Scientist: The target is an RES family NAD+ phosphorylase from Trueperaceae.

Target sequence: MIRSYRLAITDSLLAAFRPRGARARWNSEGTILVYTSEHPALAALEILGGWEVYTTLSGYHLYRCAFDEALVRAAPREIDIFDESRTRAYGDAWVRAQQSAVLKVRSVVVPESYNYLLNPHHPDFLSQVELTPLGPFVFDKRVERLIQQAKREP

Starting minibinder: GVEELRAEARRRLEAAYEKAPDTLRGNILMAMERLDEGVKTEDEQRYFAEIVARIERNLEERARRAQ

Colleague: All structures and binding outcomes here are computed predictions, not measurements.

Scientist: True or false: mutating the binder's alanine 31 to leucine, glutamate 33 to lysine, isoleucine 51 to alanine and arginine 62 to alanine would boost affinity.

Colleague: False; predicted affinity falls sharply, with no reliable pose. Originally, Glu33 and Arg62 form salt bridges with target Arg18 and Glu130, Ile51 rests against target Pro123 and Leu126, and Ala31 grazes that leucine. Disrupting charge pairs and packing could both hurt.

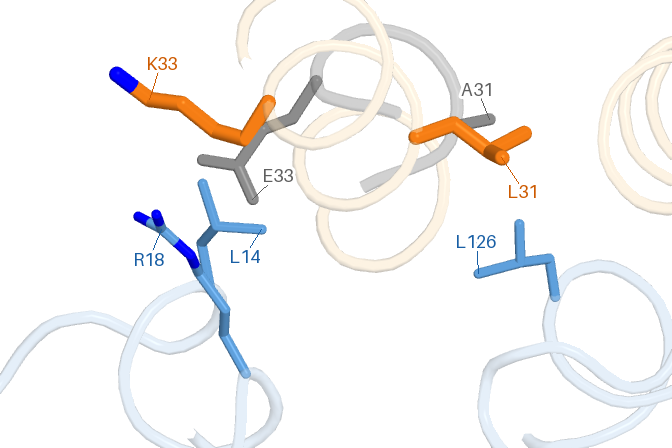
Glutamate 33 to lysine and alanine 31 to leucine, old side chains gray and new orange, with target Leu14, Arg18 and Leu126 in blue. These views use one predicted model apiece and draw its polar contacts as dashes; only those that persist from model to model count as bonds in the text.

Scientist: Claim: the isoleucine 55 to valine mutant beats the starting design. Agree or disagree?

Colleague: Disagree; it is predicted to bind worse. Ile55 sits against target Leu126 and Ser127. Valine is one carbon smaller, but its pose is too uncertain to explain the loss.

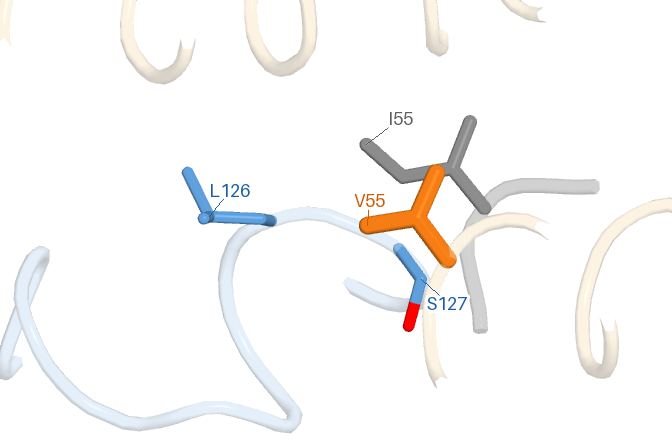
Isoleucine 55 to valine, with target Leu126 and Ser127.

Scientist: Would combining threonine 23 to serine, arginine 34 to tryptophan, glutamine 45 to methionine and isoleucine 55 to valine improve our hit?

Colleague: Yes, a large predicted improvement, making this the current lead. In the binder's loop, Thr23 only brushes the target, whereas Ser23 meets target Glu130 and makes a backbone-to-backbone hydrogen bond with Leu131. Binder Leu24 gains packing alongside.

Trp34 keeps arginine's contact with target His121 but loses its hydrogen bond to Pro120. Val55 adds target Pro123, while position 45 makes no lasting contact either way. The loop's closer fit may matter, but no mutation earns sole credit.

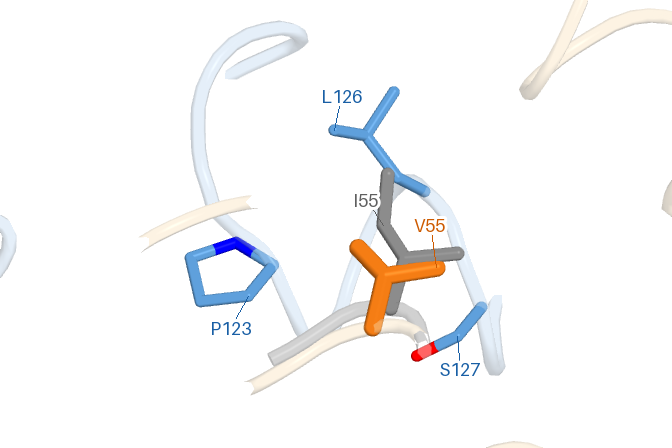
Isoleucine 55 to valine, the old binder overlaid on the new pose, with target Pro123, Leu126 and Ser127.

Scientist: Might the leucine 24 to histidine mutant bind more poorly?

Colleague: Yes, much poorer binding is expected, without a dependable pose. Leu24 lies across target Ser127, Gln128 and Glu130, where a polar ring may fit less well.

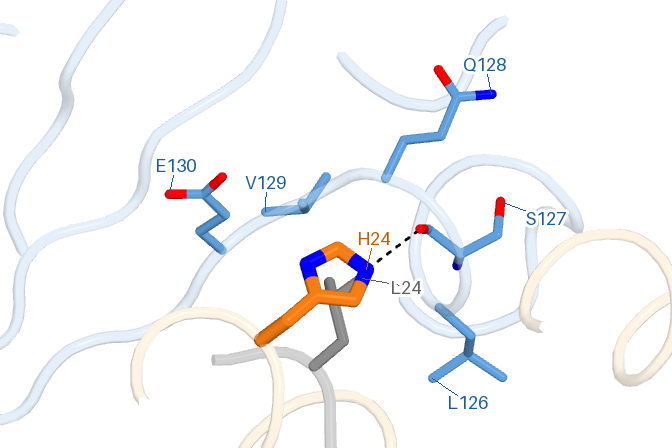
Leucine 24 to histidine, with target Leu126 through Glu130.

Scientist: True or false: leucine 29 to tyrosine, methionine 30 to isoleucine, tryptophan 34 to asparagine and valine 55 to glutamine would raise affinity.

Colleague: False; modelled affinity plunges, and placement is uncertain. Leu29 is peripheral, but Met30 nestles against target Leu14, Phe17 and Phe125. Branching there, or polar replacements for Trp34 and Val55, could spoil packing.

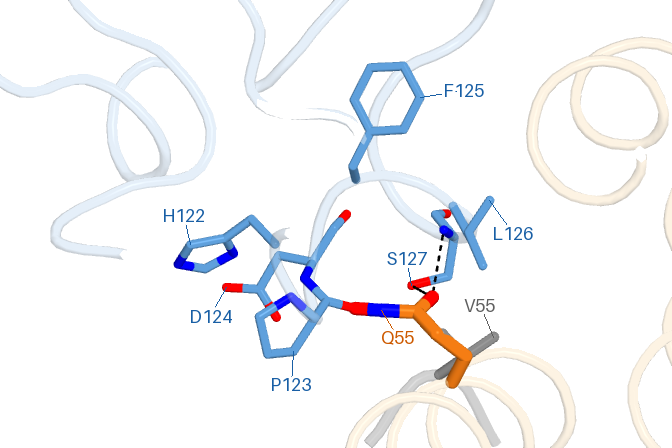
Valine 55 to glutamine, with target His122 through Ser127.

Scientist: Claim: serine 23 to arginine, leucine 24 to arginine, leucine 29 to glutamate and glutamate 33 to alanine make a better binder. Agree?

Colleague: Disagree; predicted binding is far worse. Arg23 gains a salt bridge to target Glu130 but loses the backbone bond to Leu131. Arg24 trades some packing for a hydrogen bond to target Ser127. Glu29 and Ala33 touch target Leu14, but the bridge to Arg18 disappears. The new contacts apparently cannot replace the old.

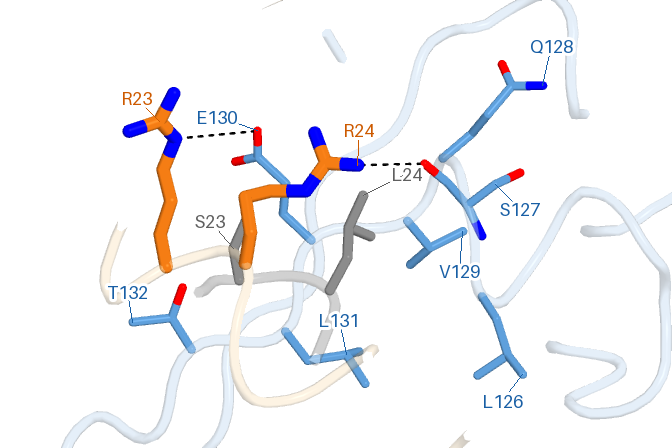
Leucine 24 to arginine and serine 23 to arginine, with target Leu126 through Thr132.

Scientist: Would leucine 24 to aspartate, asparagine 27 to lysine, glutamate 33 to serine and tyrosine 47 to glutamate improve the current lead?

Colleague: No, a major predicted setback, with no trustworthy pose. Asn27, on binder helix 2, hydrogen-bonds to the target backbone at Phe125 and Val129, and Tyr47 to target Gln98. Lysine cannot mimic an amide, and Asp24 might repel target Glu130.

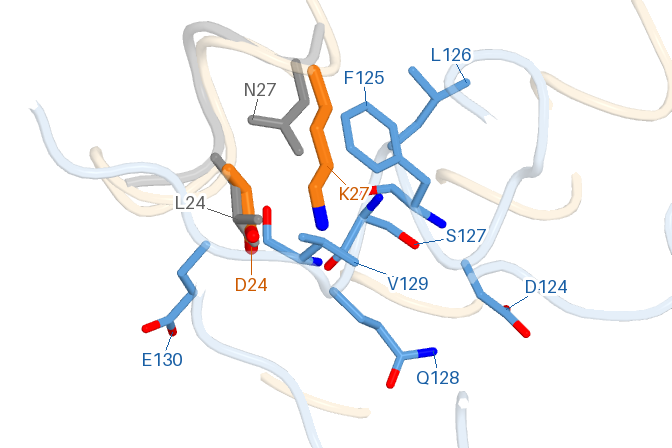
Asparagine 27 to lysine and leucine 24 to aspartate, overlaid on the earlier pose, with target Asp124 through Glu130.

Scientist: Might serine 23 to arginine, asparagine 27 to arginine, methionine 30 to isoleucine and isoleucine 51 to asparagine weaken binding?

Colleague: Yes, far weaker binding is expected. No clear pose emerges, but arginine may crowd Asn27's site, and Asn51 puts a polar group where isoleucine meets target Pro123.

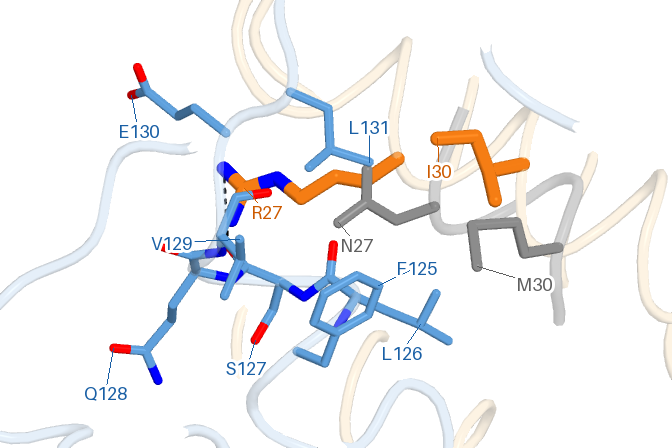
Asparagine 27 to arginine and methionine 30 to isoleucine, with target Phe125 through Leu131.

Scientist: True or false: tryptophan 34 to threonine would boost affinity.

Colleague: False; computed affinity drops steeply, leaving the pose unresolved. Trp34 leans on target His121, and little threonine probably cannot replace that broad aromatic surface.

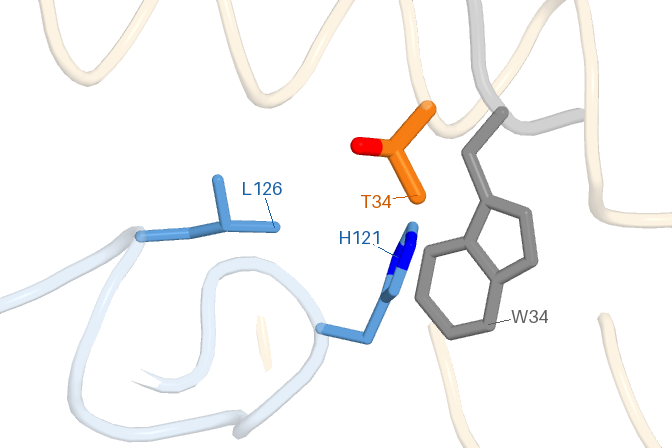
Tryptophan 34 to threonine, with target His121 and Leu126.

Scientist: Claim: serine 23 to histidine, leucine 24 to methionine, isoleucine 28 to tyrosine and arginine 62 to asparagine improve binding. Agree?

Colleague: Disagree; it should bind far worse, and its placement is unclear. Ile28 only skims target Leu126, but Ser23, Leu24 and Arg62 all engage target Glu130, so that cluster may be disrupted.

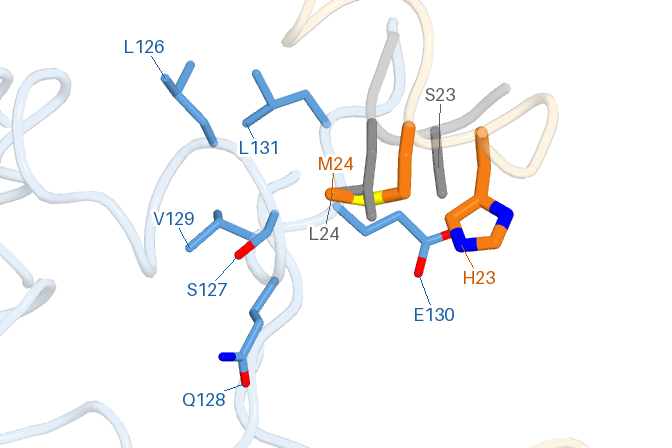
Leucine 24 to methionine and serine 23 to histidine, with target Leu126 through Leu131.

Scientist: Would swapping the current lead for the glycine 1 to serine mutant improve our hit?

Colleague: Yes, a predicted improvement, and it becomes the current lead. Neither residue at the binder's tip steadily touches the target, so contacts don't explain the gain.

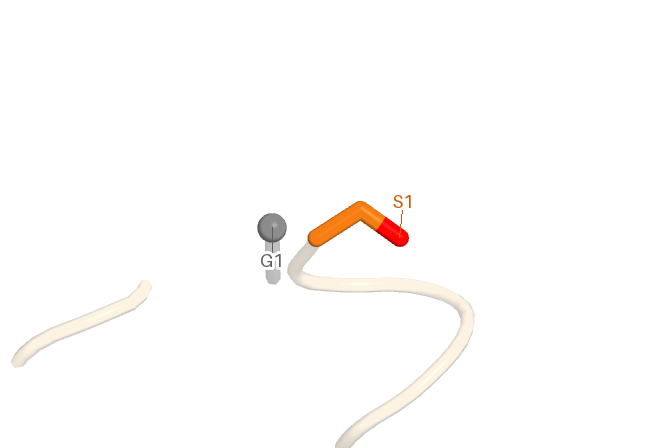
Glycine 1 to serine, with no target residue close enough to draw.

Scientist: Might the alanine 31 to leucine mutant bind more poorly?

Colleague: Yes, much poorer binding is expected, with no settled pose. Ala31 now sits against target Leu126, probably leaving too little room for leucine.

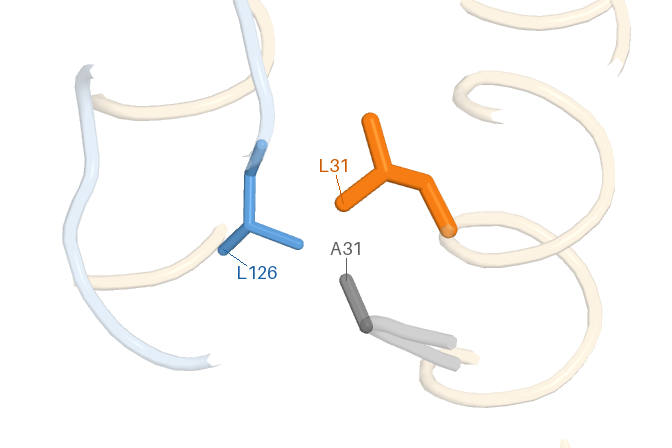
Alanine 31 to leucine, with target Leu126.

Scientist: True or false: returning valine 55 to isoleucine would raise affinity.

Colleague: False; predicted affinity falls greatly. Ile55 keeps target Leu126 and Ser127 but loses Pro123. Binder Leu24 also leaves target Ser127 and Gln128, and binder Ala31 leaves target Leu126, suggesting the extra bulk shifts the fit. Since valine alone hurts the starting design, the preferred size seems to depend on the surrounding residues.

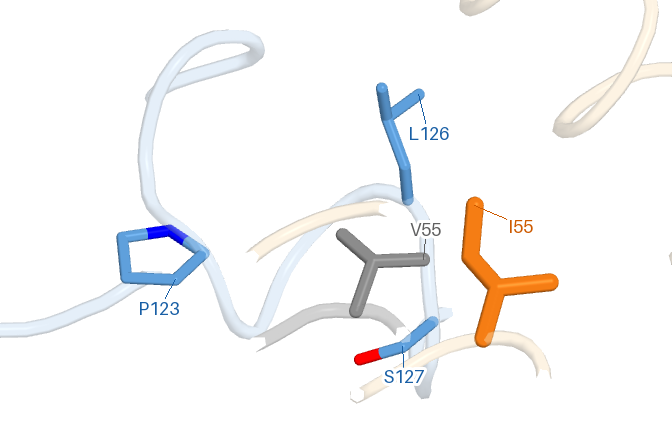
Valine 55 to isoleucine, with target Pro123, Leu126 and Ser127.

Scientist: Claim: the leucine 29 to glutamate mutant beats the current lead. Agree or disagree?

Colleague: Disagree; predicted binding is about equal, and Leu29 stays. Both side chains merely graze target Leu14, which probably explains why a charge is tolerated.

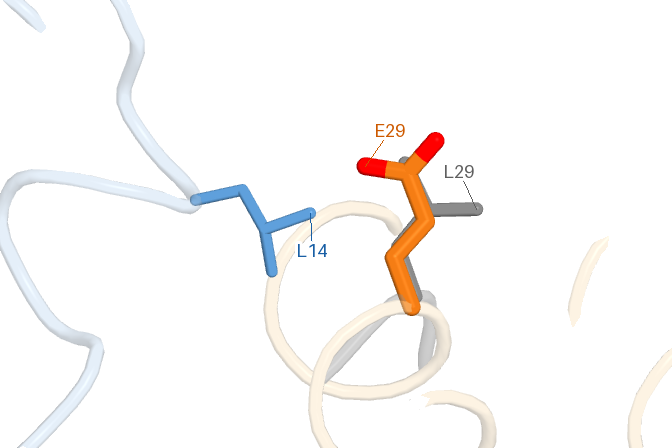
Leucine 29 to glutamate, with target Leu14.

Scientist: Would asparagine 27 to lysine, alanine 31 to proline, glutamate 33 to arginine and arginine 62 to tyrosine improve our hit?

Colleague: No, a severe predicted setback, without a credible pose. The binder gives up Asn27's amide and its partners for target Arg18 and Glu130, while proline may distort helix 2. Their effects can't be separated.

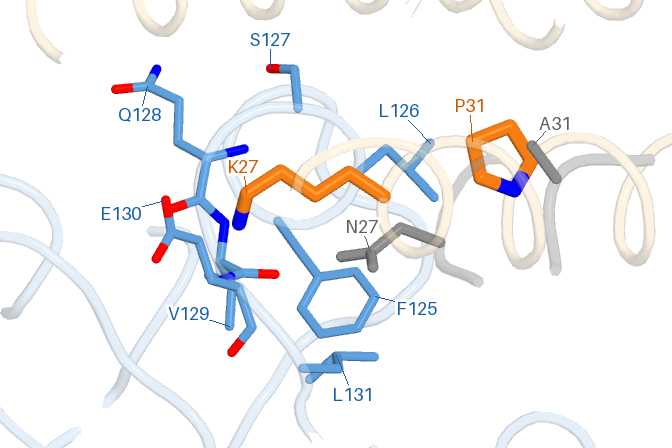
Asparagine 27 to lysine and alanine 31 to proline, overlaid on the earlier pose, with target Phe125 through Leu131.

Scientist: Might asparagine 27 to serine, leucine 29 to valine, arginine 54 to proline and valine 55 to alanine weaken binding?

Colleague: Yes, far weaker binding is expected, and the pose is doubtful. Ser27 may not reach the target backbone. Arg54 and Val55 both touch target Pro123; proline could bend binder helix 3, and alanine could leave a gap.

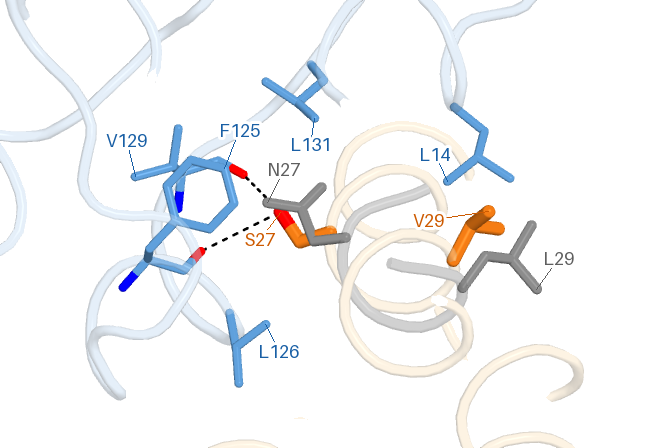
Asparagine 27 to serine and leucine 29 to valine, with target Leu14, Phe125 and Val129.

Scientist: True or false: asparagine 27 to tryptophan would boost affinity.

Colleague: False; modelled affinity drops sharply, with no convincing placement. Asn27 tucks against target Leu126 and Leu131 while bonding to the nearby backbone. Tryptophan is probably too bulky and cannot reproduce those bonds.

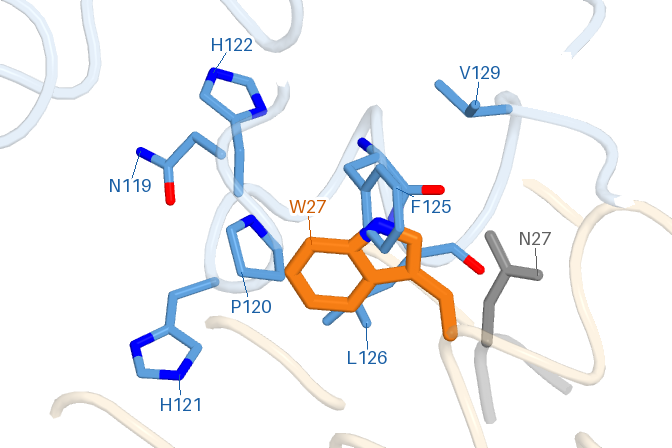
Asparagine 27 to tryptophan, overlaid on the earlier pose, with target Phe125, Leu126 and Val129.

Scientist: Claim: methionine 30 to tyrosine makes a better binder. Agree?

Colleague: Disagree; it should bind worse. Tyr30 touches target Arg18, Pro120 and His121, hydrogen-bonding to the last, but abandons methionine's contacts with target Leu14, Phe17 and Phe125. A flexible, nonpolar chain seems to suit that hydrophobic patch better.

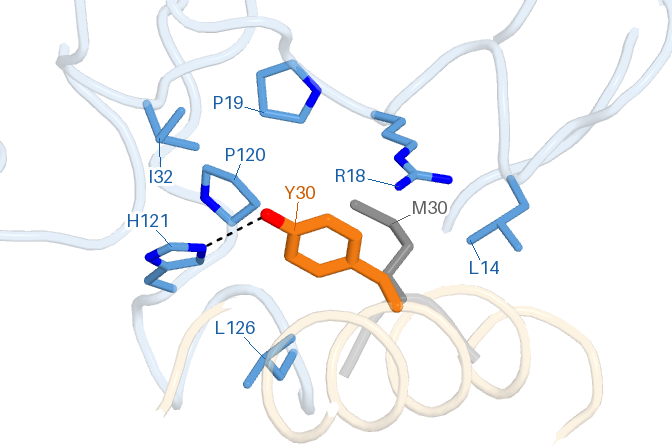
Methionine 30 to tyrosine, with target Leu14, Arg18, Pro120 and His121.

Scientist: Which design is best overall?

Colleague: The one carrying glycine 1 to serine, threonine 23 to serine, arginine 34 to tryptophan, glutamine 45 to methionine and isoleucine 55 to valine. It is predicted to bind far better than the start, with a confidently modelled interface.

Final sequence: SVEELRAEARRRLEAAYEKAPDSLRGNILMAMEWLDEGVKTEDEMRYFAEIVARVERNLEERARRAQ

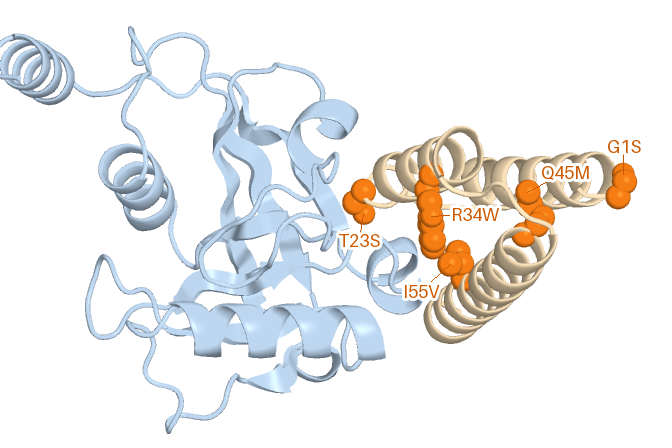
The final complex, target pale blue and binder pale orange, with side chains that differ from the start as orange spheres.

Scientist: What does this target want from a binder?

Colleague: The predictions favor a close fit along target Pro123 through Leu131. In the binder's loop, that means a backbone hydrogen bond from Ser23 and aliphatic packing from Leu24. On helix 2, they favor a compact amide at 27, flexible hydrophobic methionine at 30, small alanine at 31 and a broad aromatic at 34. Helix 3 supplies packing from Ile51, Arg54, Leu59 and Val55, with valine preferred in this setting.

Around these, binder Glu33 and Arg62 pair with target Arg18 and Glu130, binder Tyr47 bonds to target Gln98, and binder Asn58 to target Asp124 and Ser127, though none is tested alone. Binder position 29 tolerates glutamate.

The predictions argue against bulk at 27 or 31, polar rings at 24 or 30, shrinking 34, and trading established packing and backbone bonds for new polar contacts.